# Editing a minibinder against a Fusobacterium DsrE/DsrF-like protein

The target is a DsrE/DsrF-like family protein from Fusobacterium, or possibly one domain of it. Its site combines leucine-rich helices, neighboring loops and strands. The binder is a helical protein of 93 residues.

Target sequence: MKKDLAALLQNNPEFDLSICKILNDKQLESLENNIVLFLHGKTLDMGTKDLSILLLKELLCSLSQQELLPKTIILSQKTVLCNQRESEFLHFFRLLEQKNIEILTCKTSAEYYKINKNIPIGHFASMEEIIEKLFHASKIIQW

Starting binder: SRDKLMAALFMFSILREIKRIAPELSDIVYEQNKIADKLADSDAPLEEIADILFKTHKFLKDLMKGKVKDKKKQEKIGKEILKASKKLLKKHN

This is the structural model for those sequences.
Amino acid sequence: MKKDLAALLQNNPEFDLSICKILNDKQLESLENNIVLFLHGKTLDMGTKDLSILLLKELLCSLSQQELLPKTIILSQKTVLCNQRESEFLHFFRLLEQKNIEILTCKTSAEYYKINKNIPIGHFASMEEIIEKLFHASKIIQW
Amino acid sequence: SRDKLMAALFMFSILREIKRIAPELSDIVYEQNKIADKLADSDAPLEEIADILFKTHKFLKDLMKGKVKDKKKQEKIGKEILKASKKLLKKHN
């Protein structure tokens, strides 16, 4: 019979759960669902830019209020501009990151748009890393 | 398993705090996050995954208490934990 995590934690009383924040079943369900939200911003190039920005804000705002969340959000193409120091989108991404959502910014897209290498949210991802995330996703939602 | 996924969530939270306190470790933290995620889906025993978790938690606590102020020592400790995680994943891959 193998020990469960609760038993292992009891055997390490120095482990401080308050550092890890309180976790719930919805966070476990989000990990199990393995949903990738791929933000490529095609609408920013083809439609009215003002509307596309408004809809992206509404998407992220509504998403931050959900209990069931994607495991990973990928910023690609023009959406990498949201990951800049003075971006009006940073508040939403910080809230999502605090819920243990992985936020990845396409390195190739960021280089094209000359994004500072000290991005405020998450981590740069190579195309190889992005492909790995997409191939292992149970569902990909593109916006 | 559910316990392995919970251990991964603890790891993600601890690693986010390490990055906040020591931003120069961002690349090591990112690699450790990837391995923690893969370990949750692997055949690695929960006990060995938990050992990695406890080492990472101790590192965070030492950073918070200022017990490891030398940046090179911080990087060395982070790389040692990462190496142990890679070895565990390779053994059970």
């Amino acid at each position: 019979m193998k020990k469960d995590l609760a038993a292992l934690l009891q055997n390490n009383p120095e482990f401080d759960l308050s550092i890890c924040k309180i976790l719930n079943d919805k966070q476990l369900e989000s990990l199990e669902n393995n949903i990738v939200l791929f933000l490529h911003g095609k609408t920013l190039d083809m439609g009215t830019k003002d509307l596309s920005i408004l809809l992206l804000k509404e998407l992220l705002c509504s998403l931050s209020q959900q209990e069931l969340l994607p495991k990973t959000i990928i910023l690609s193409q023009k959406t990498v501009l949201c990951n800049q120091r003075e971006s009006e989108f940073l508040h939403f991404f910080r809230l999502l990151e605090q819920k243990n959502i992985e936020i990845l910014t396409c390195k190739t897209s960021a280089e094209y748009y000359k994004i500072n290498k000290n991005i405020p949210i998450g981590h740069f991802a190579s195309m190889e890393e992005i492909i790995e995330k997409l191939f292992h996703a149970s569902k990909i939602i593109q916006w | 398993s559910r316990d392995k996924l919970m251990a991964a969530l603890f790891m993600f939270s601890i690693l986010r705090e390490i990055k906040r306190i020591a931003p120069e470790l961002s690349d090591i933290v990112y690699e450790q996050n990837k391995i923690a995620d893969k370990l949750a889906d692997s055949d690695a025993p929960l006990e060995e995954i938990a050992d990695i978790l406890f080492k990472t938690h101790k590192f965070l606590k030492d950073l918070m208490k200022g017990k490891v102020k030398d940046k090179k020592k911080q990087e060395k400790i982070g790389k040692e934990i990462l190496k142990a995680s890679k070895k565990l994943l390779k053994k059970h891959n």

Initially, binder helix 1 lies across target L5, C20, L28 and L31 and reaches target N100. Helix 2 meets target K71, H123 and E129, while helix 3 covers target L8, F15 and I19. Below, residues belong to the binder unless marked as the target's.

All structures and binding effects here are computed predictions, not laboratory measurements. Each variant is made from the best design so far, the incumbent, and its edits carry forward only if it replaces that design.

1. As a variant of the starting design, D3I/F12M is predicted to be a stronger binder and becomes the incumbent. I3 gives up aspartate's hydrogen bond to the target L5 backbone, keeps the packing against target D4 and L5, and adds target K2. M12 grazes target N100, whereas F12 rests on target L31. Removing a negative charge beside target D4 may help, although the two edits are not separated.

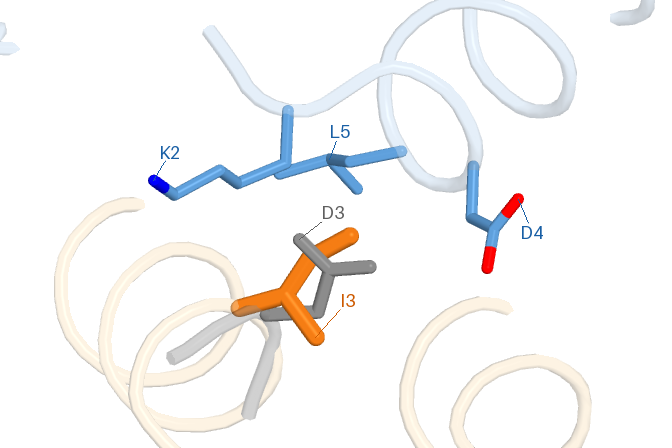
D3I beside target K2, D4 and L5, with the old side chain gray, the new one orange and target residues blue. Here and below, any dashes link polar atoms that lie close in one sampled model; the text goes by what most predictions agree on, which may be fewer bonds.

2. The M6I/L53I variant is predicted to bind far less tightly than the incumbent. I6 keeps target L28 but trades target M1 for target K2 and L5. I53 retains target F15 and adds target L9. Elsewhere, S13 leaves target C20. The contacts hardly explain so large a loss; isoleucine, which branches next to the backbone, may fit these helices poorly.

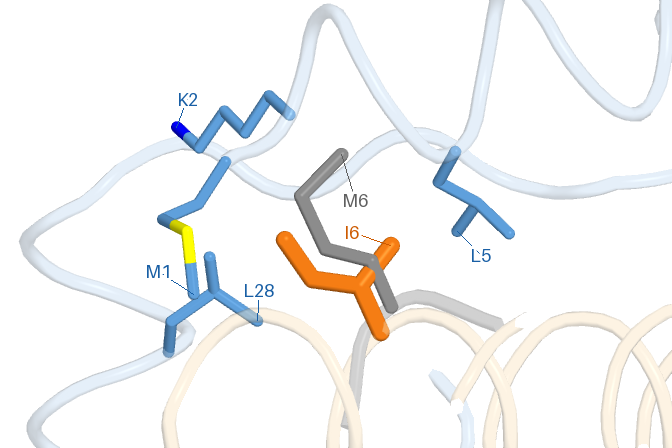
M6I beside target M1, K2, L5 and L28.

3. The complex with I3D/D37E is modelled as less tight than the incumbent's. D3 recovers its hydrogen bond to the target L5 backbone but again puts a negative charge near target D4. E37 preserves the salt bridge to target K71. Repulsion at position 3 is therefore the likelier cause, consistent with variant 1.

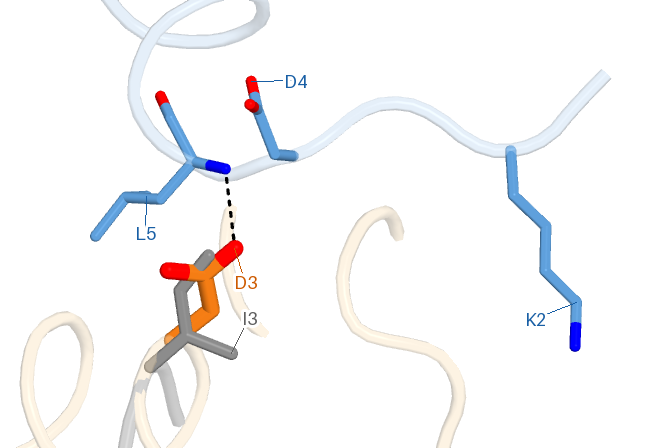
I3D beside target K2, D4 and L5.

4. The computed effect of K19Q/K34Y on binding is strongly detrimental. In the incumbent, K19 hydrogen-bonds to the target G122 backbone and K34 forms a salt bridge with target E129. The variant cannot be placed reliably, so its contacts are unknown, but a neutral tyrosine could not maintain that ion pair.

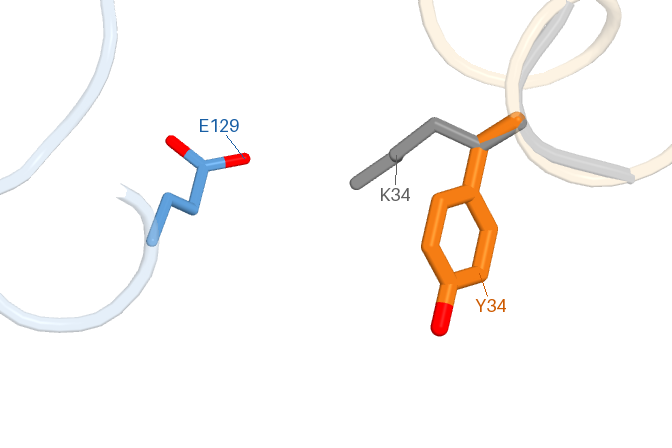
K34Y near target E129, with the variant overlaid on the incumbent's pose.

5. For E17D, predicted binding is far weaker than the incumbent's. E17 only brushes target I19, and the variant has no dependable binding pose. That faint contact does not explain the result. Aspartate's lower helix propensity may unsettle helix 1.

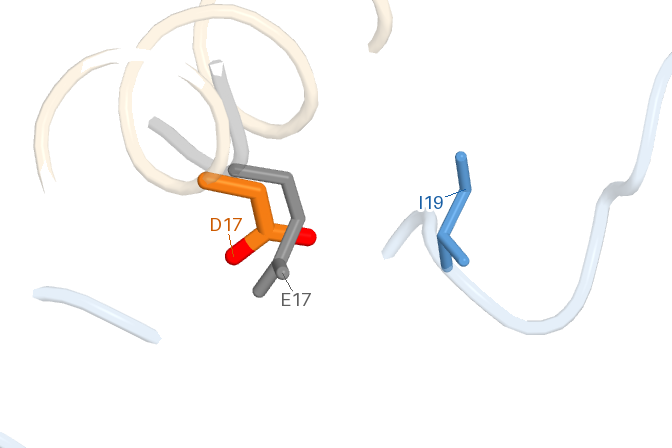
E17D near target I19.

6. Between the incumbent and S13H, the better predicted binder is the incumbent, by a wide margin. S13 sits against target C20 and hydrogen-bonds to target N100. Histidine bonds to the target I19 backbone instead and touches target I19, C20 and L23, while F10 loses target L17 and I22. The larger ring probably disturbs the neighboring packing.

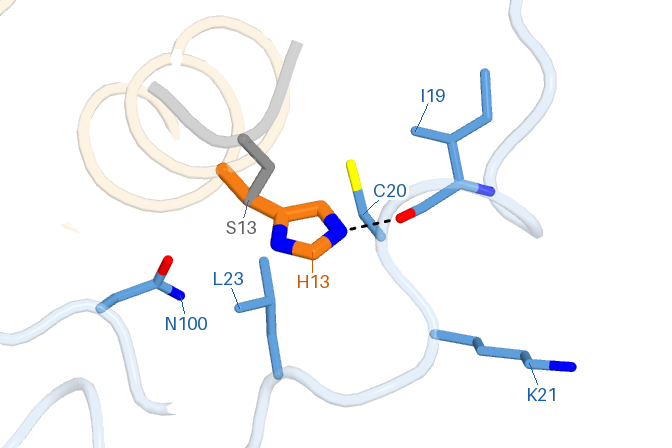
S13H among target I19, C20, K21, L23 and N100.

7. As a variant of the incumbent, R2Y/K61S is expected to be a much weaker binder. R2 lies against target L28 and E29 and pairs with target E32, while K61 skims target E14 and D16. The variant's placement is uncertain. Both edits remove positive charge near acidic target residues, which may account for the loss.

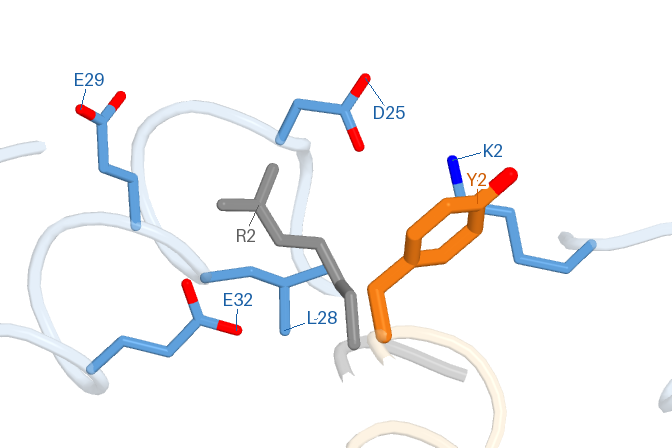
R2Y overlaid on the incumbent's pose, near target D25, L28, E29 and E32.

8. The A50V variant is predicted to bind more tightly than the incumbent and replaces it. Alanine scarcely reaches target L8, whereas valine packs against it. F10 also gains target L9, although F54 loses target L8. The added methyl groups plausibly fill a small hydrophobic gap between helix 3 and the target.

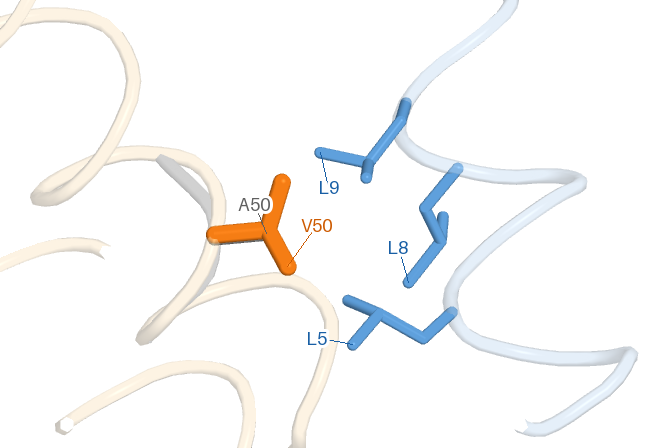
A50V beside target L5, L8 and L9.

9. The complex with L9T/K19S/V50I is modelled as far less tight than the incumbent's. Before editing, binder L9 contacts target L31 and N100, K19 bonds to the target G122 backbone, and V50 meets target L8. No reliable arrangement emerges afterward. Lost hydrophobic surface at 9, shorter reach at 19 or crowding at 50 could each contribute.

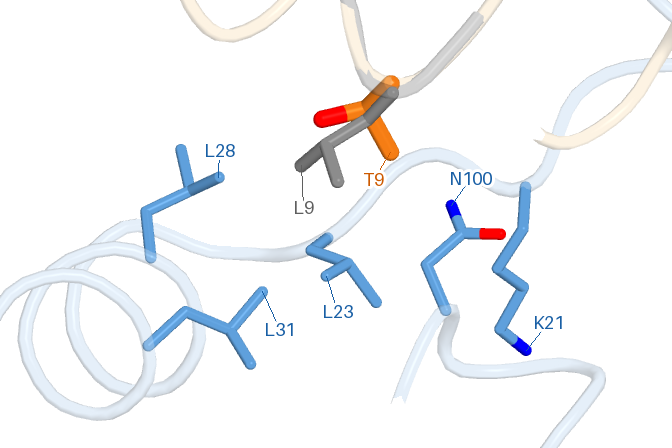
L9T overlaid on the incumbent's pose, near target L23, L28, L31 and N100.

10. The predicted effect of L9Y/R16H/E17K on binding is highly unfavorable. Y9 adds target L23 and L28 to leucine's packing partners, and K17 makes fuller contact with target I19. H16 still touches target E97 but lacks arginine's hydrogen bonds to that residue's backbone and to target N100. Losing these bonds may outweigh the added packing, though no edit is isolated.

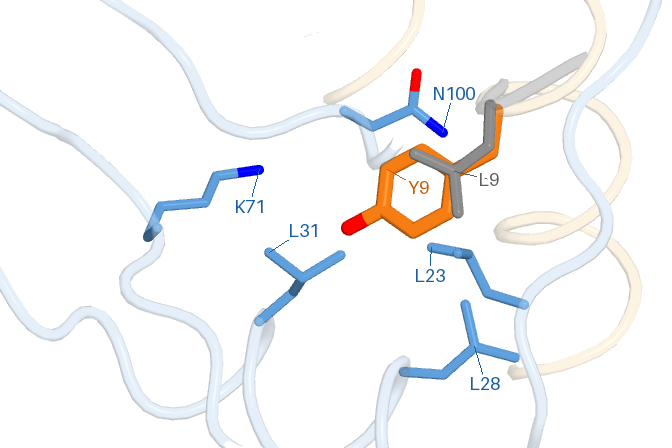
L9Y among target L23, L28, L31, K71 and N100.

11. For D41F, computed binding is much weaker than the incumbent's. D41 has no persistent target contact, and phenylalanine only grazes target L31 and K71. Meanwhile, R2 loses its packing against target L28 and E29, and binder L9 loses its backbone hydrogen bond to target N100. The ring may shift the binder while burying little surface itself.

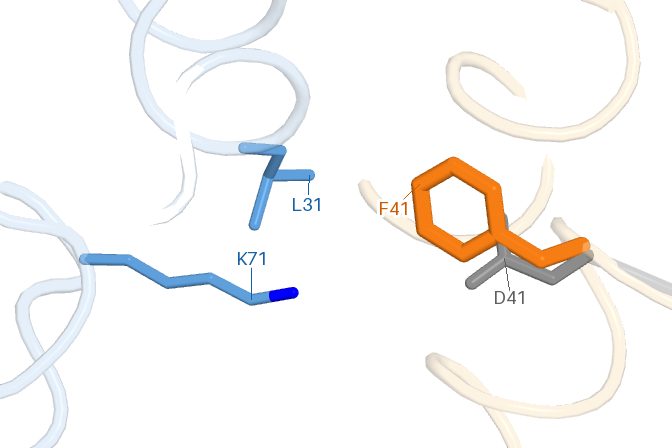
D41F near target L31 and K71.

12. Between the incumbent and F10V/K34N/V50D, the prediction heavily favors the incumbent. F10 occupies a hydrophobic patch including target L5, L9, L17 and C20, K34 pairs with target E129, and V50 covers target L8. The variant has no trustworthy pose. Shrinking residue 10, neutralizing residue 34 and setting a charge against leucine are all plausible causes.

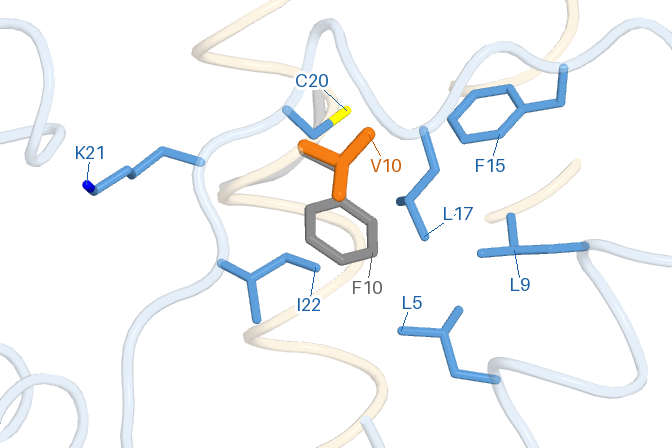
F10V overlaid on the incumbent's pose, near target L5, L9, L17 and C20.

13. As a variant of the incumbent, S13T/K91E is predicted to be a far weaker binder. T13 hydrogen-bonds to target N100 but gives up serine's packing against target C20, and binder L9 loses its backbone bond to target N100. Residue 91 makes no lasting contact in either form. Together with S13H, this suggests little room at position 13, although the charge reversal could also matter.

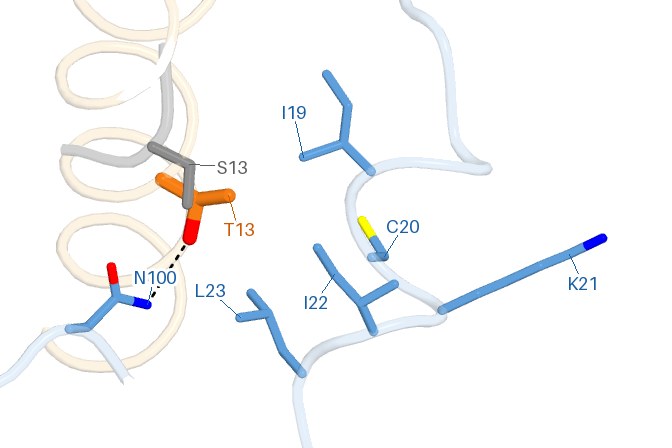
S13T among target I19, C20, K21 and N100.

14. The F10M/N33R/L63I variant is predicted to bind more tightly and becomes the incumbent. Where N33 has no steady partner, R33 forms a salt bridge with target E102 and a hydrogen bond to the target N100 backbone. M10 keeps target L5, L9, L17 and C20 while releasing target M1 and I22. Residue 63 stays off the interface, and M12 and S13 gain contacts with target N100. Arginine's reach and charge offer a likely explanation, but the gain belongs to the edits jointly.

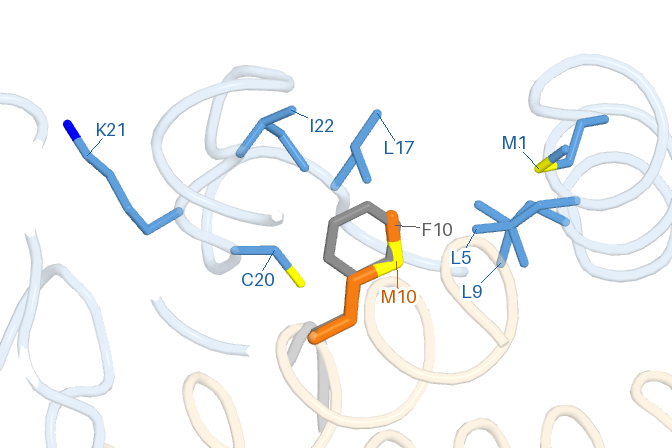
F10M among target L5, L9, L17, C20 and I22.

15. The complex with M12N/Y30S/R33Y is modelled as less tight than the incumbent's. Binder N12 loses methionine's contact with target N100. S30 retains target H123 but no longer reaches target L104 or E129, and Y33 exchanges arginine's polar bonds for packing against target H123. Each edit thins the same part of the interface, so the cost may be shared.

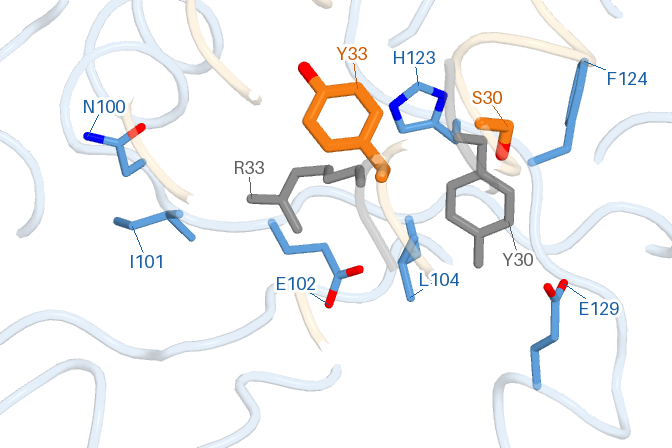
Y30S/R33Y near target N100, E102, L104, H123 and E129.

16. The computed effect of S1A/F54M/L60I on binding is strongly detrimental. M54 keeps target N12 and F15 but loses target L9, I60 retains only a light touch on target I19, and A1 drops a marginal contact with target E32. M10 also leaves target L5, L9 and L17, suggesting that helices 1 and 3 depend on each other's packing.

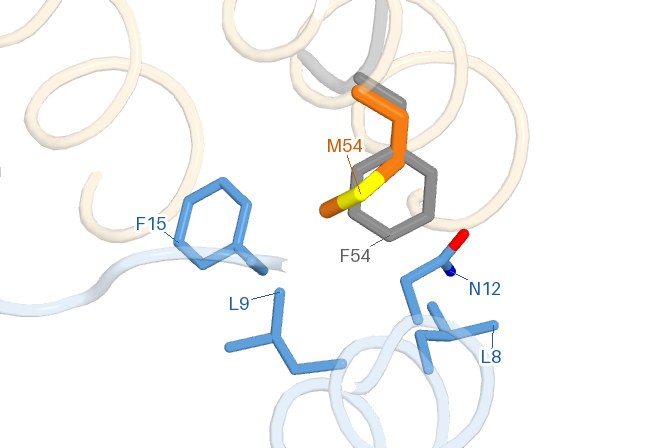
F54M beside target L8, L9, N12 and F15.

17. For Y30L/F54K, expected binding is far weaker than the incumbent's. L30 holds only target H123, losing target L104 and E129. K54 keeps target L9 and N12 and bonds to the target L8 backbone, but loses target F15. As in variants 15 and 16, the replacements seem unable to cover the surface spanned by an aromatic ring.

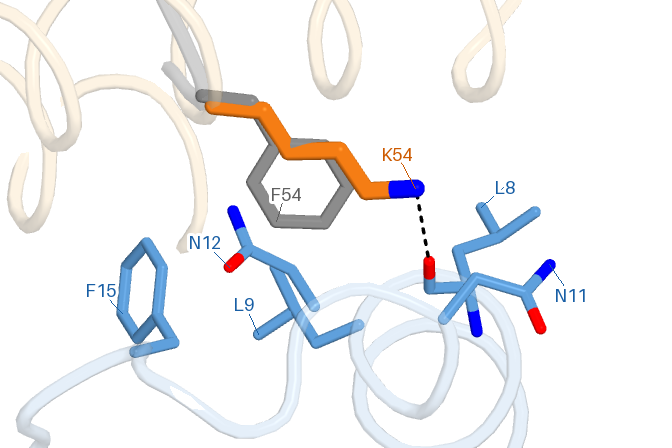
F54K beside target L8, L9, N12 and F15.

18. Between the incumbent and R33N/I49Q/D62E, the better predicted binder is the incumbent. N33 forfeits the bonds to target E102 and N100, and R16 loses target Q98. Positions 49 and 62 have no stable target contacts before or after. This supports a role for R33, although I49Q or D62E could affect the binder's own fold.

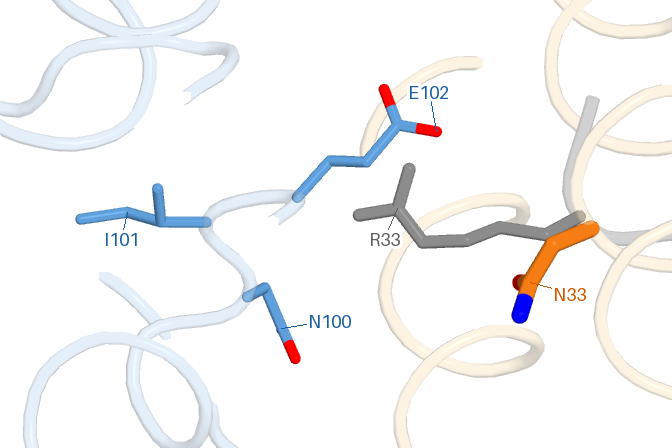
R33N near target N100, I101 and E102.

The best design overall is variant 14, which carries D3I/F10M/F12M/N33R/A50V/L63I. It is predicted to bind far better than the starting design, and its interface is modelled with confidence.

Final binder: SRIKLMAALMMMSILREIKRIAPELSDIVYEQRKIADKLADSDAPLEEIVDILFKTHKFLKDIMKGKVKDKKKQEKIGKEILKASKKLLKKHN

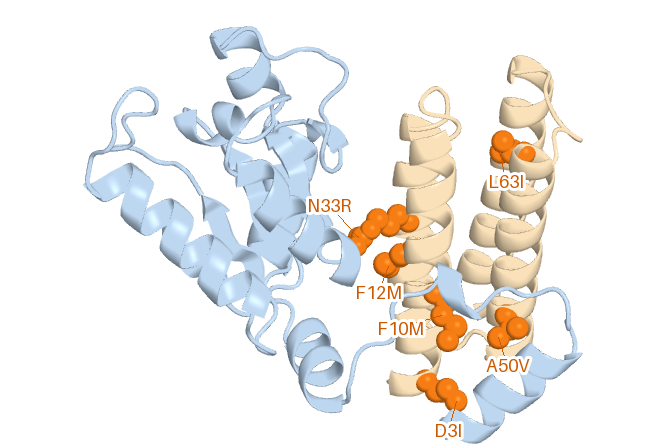
The final complex, with the target pale blue, the binder pale orange and side chains that differ from the start as orange spheres.

Against this target, the predictions favor hydrophobic packing shared by helices 1 and 3. I3 meets target L5, methionine or phenylalanine at 10 covers target L17 and C20, and V50 fits against target L8. F54 spans target L9 and F15, with M6, binder L9 and L60 extending the packing. Position 13, against the target C20 loop, fares best as a small serine.

Around this patch, the predictions favor long, positively charged side chains: R2 for target D25 and E32, R16 for the target E97 and Q98 backbone, K19 for the target G122 backbone, R33 for target E102, and K34 for target E129. Aromatic Y30 covers target L104 and H123. Most of these preferences are inferred from combined edits.

The predictions argue against negative charge beside target D4, charged side chains in the hydrophobic patch, bulk at 13 or 41, and aspartate at 17. They give no reason to add a contact at the expense of the packing and hydrogen bonds around it.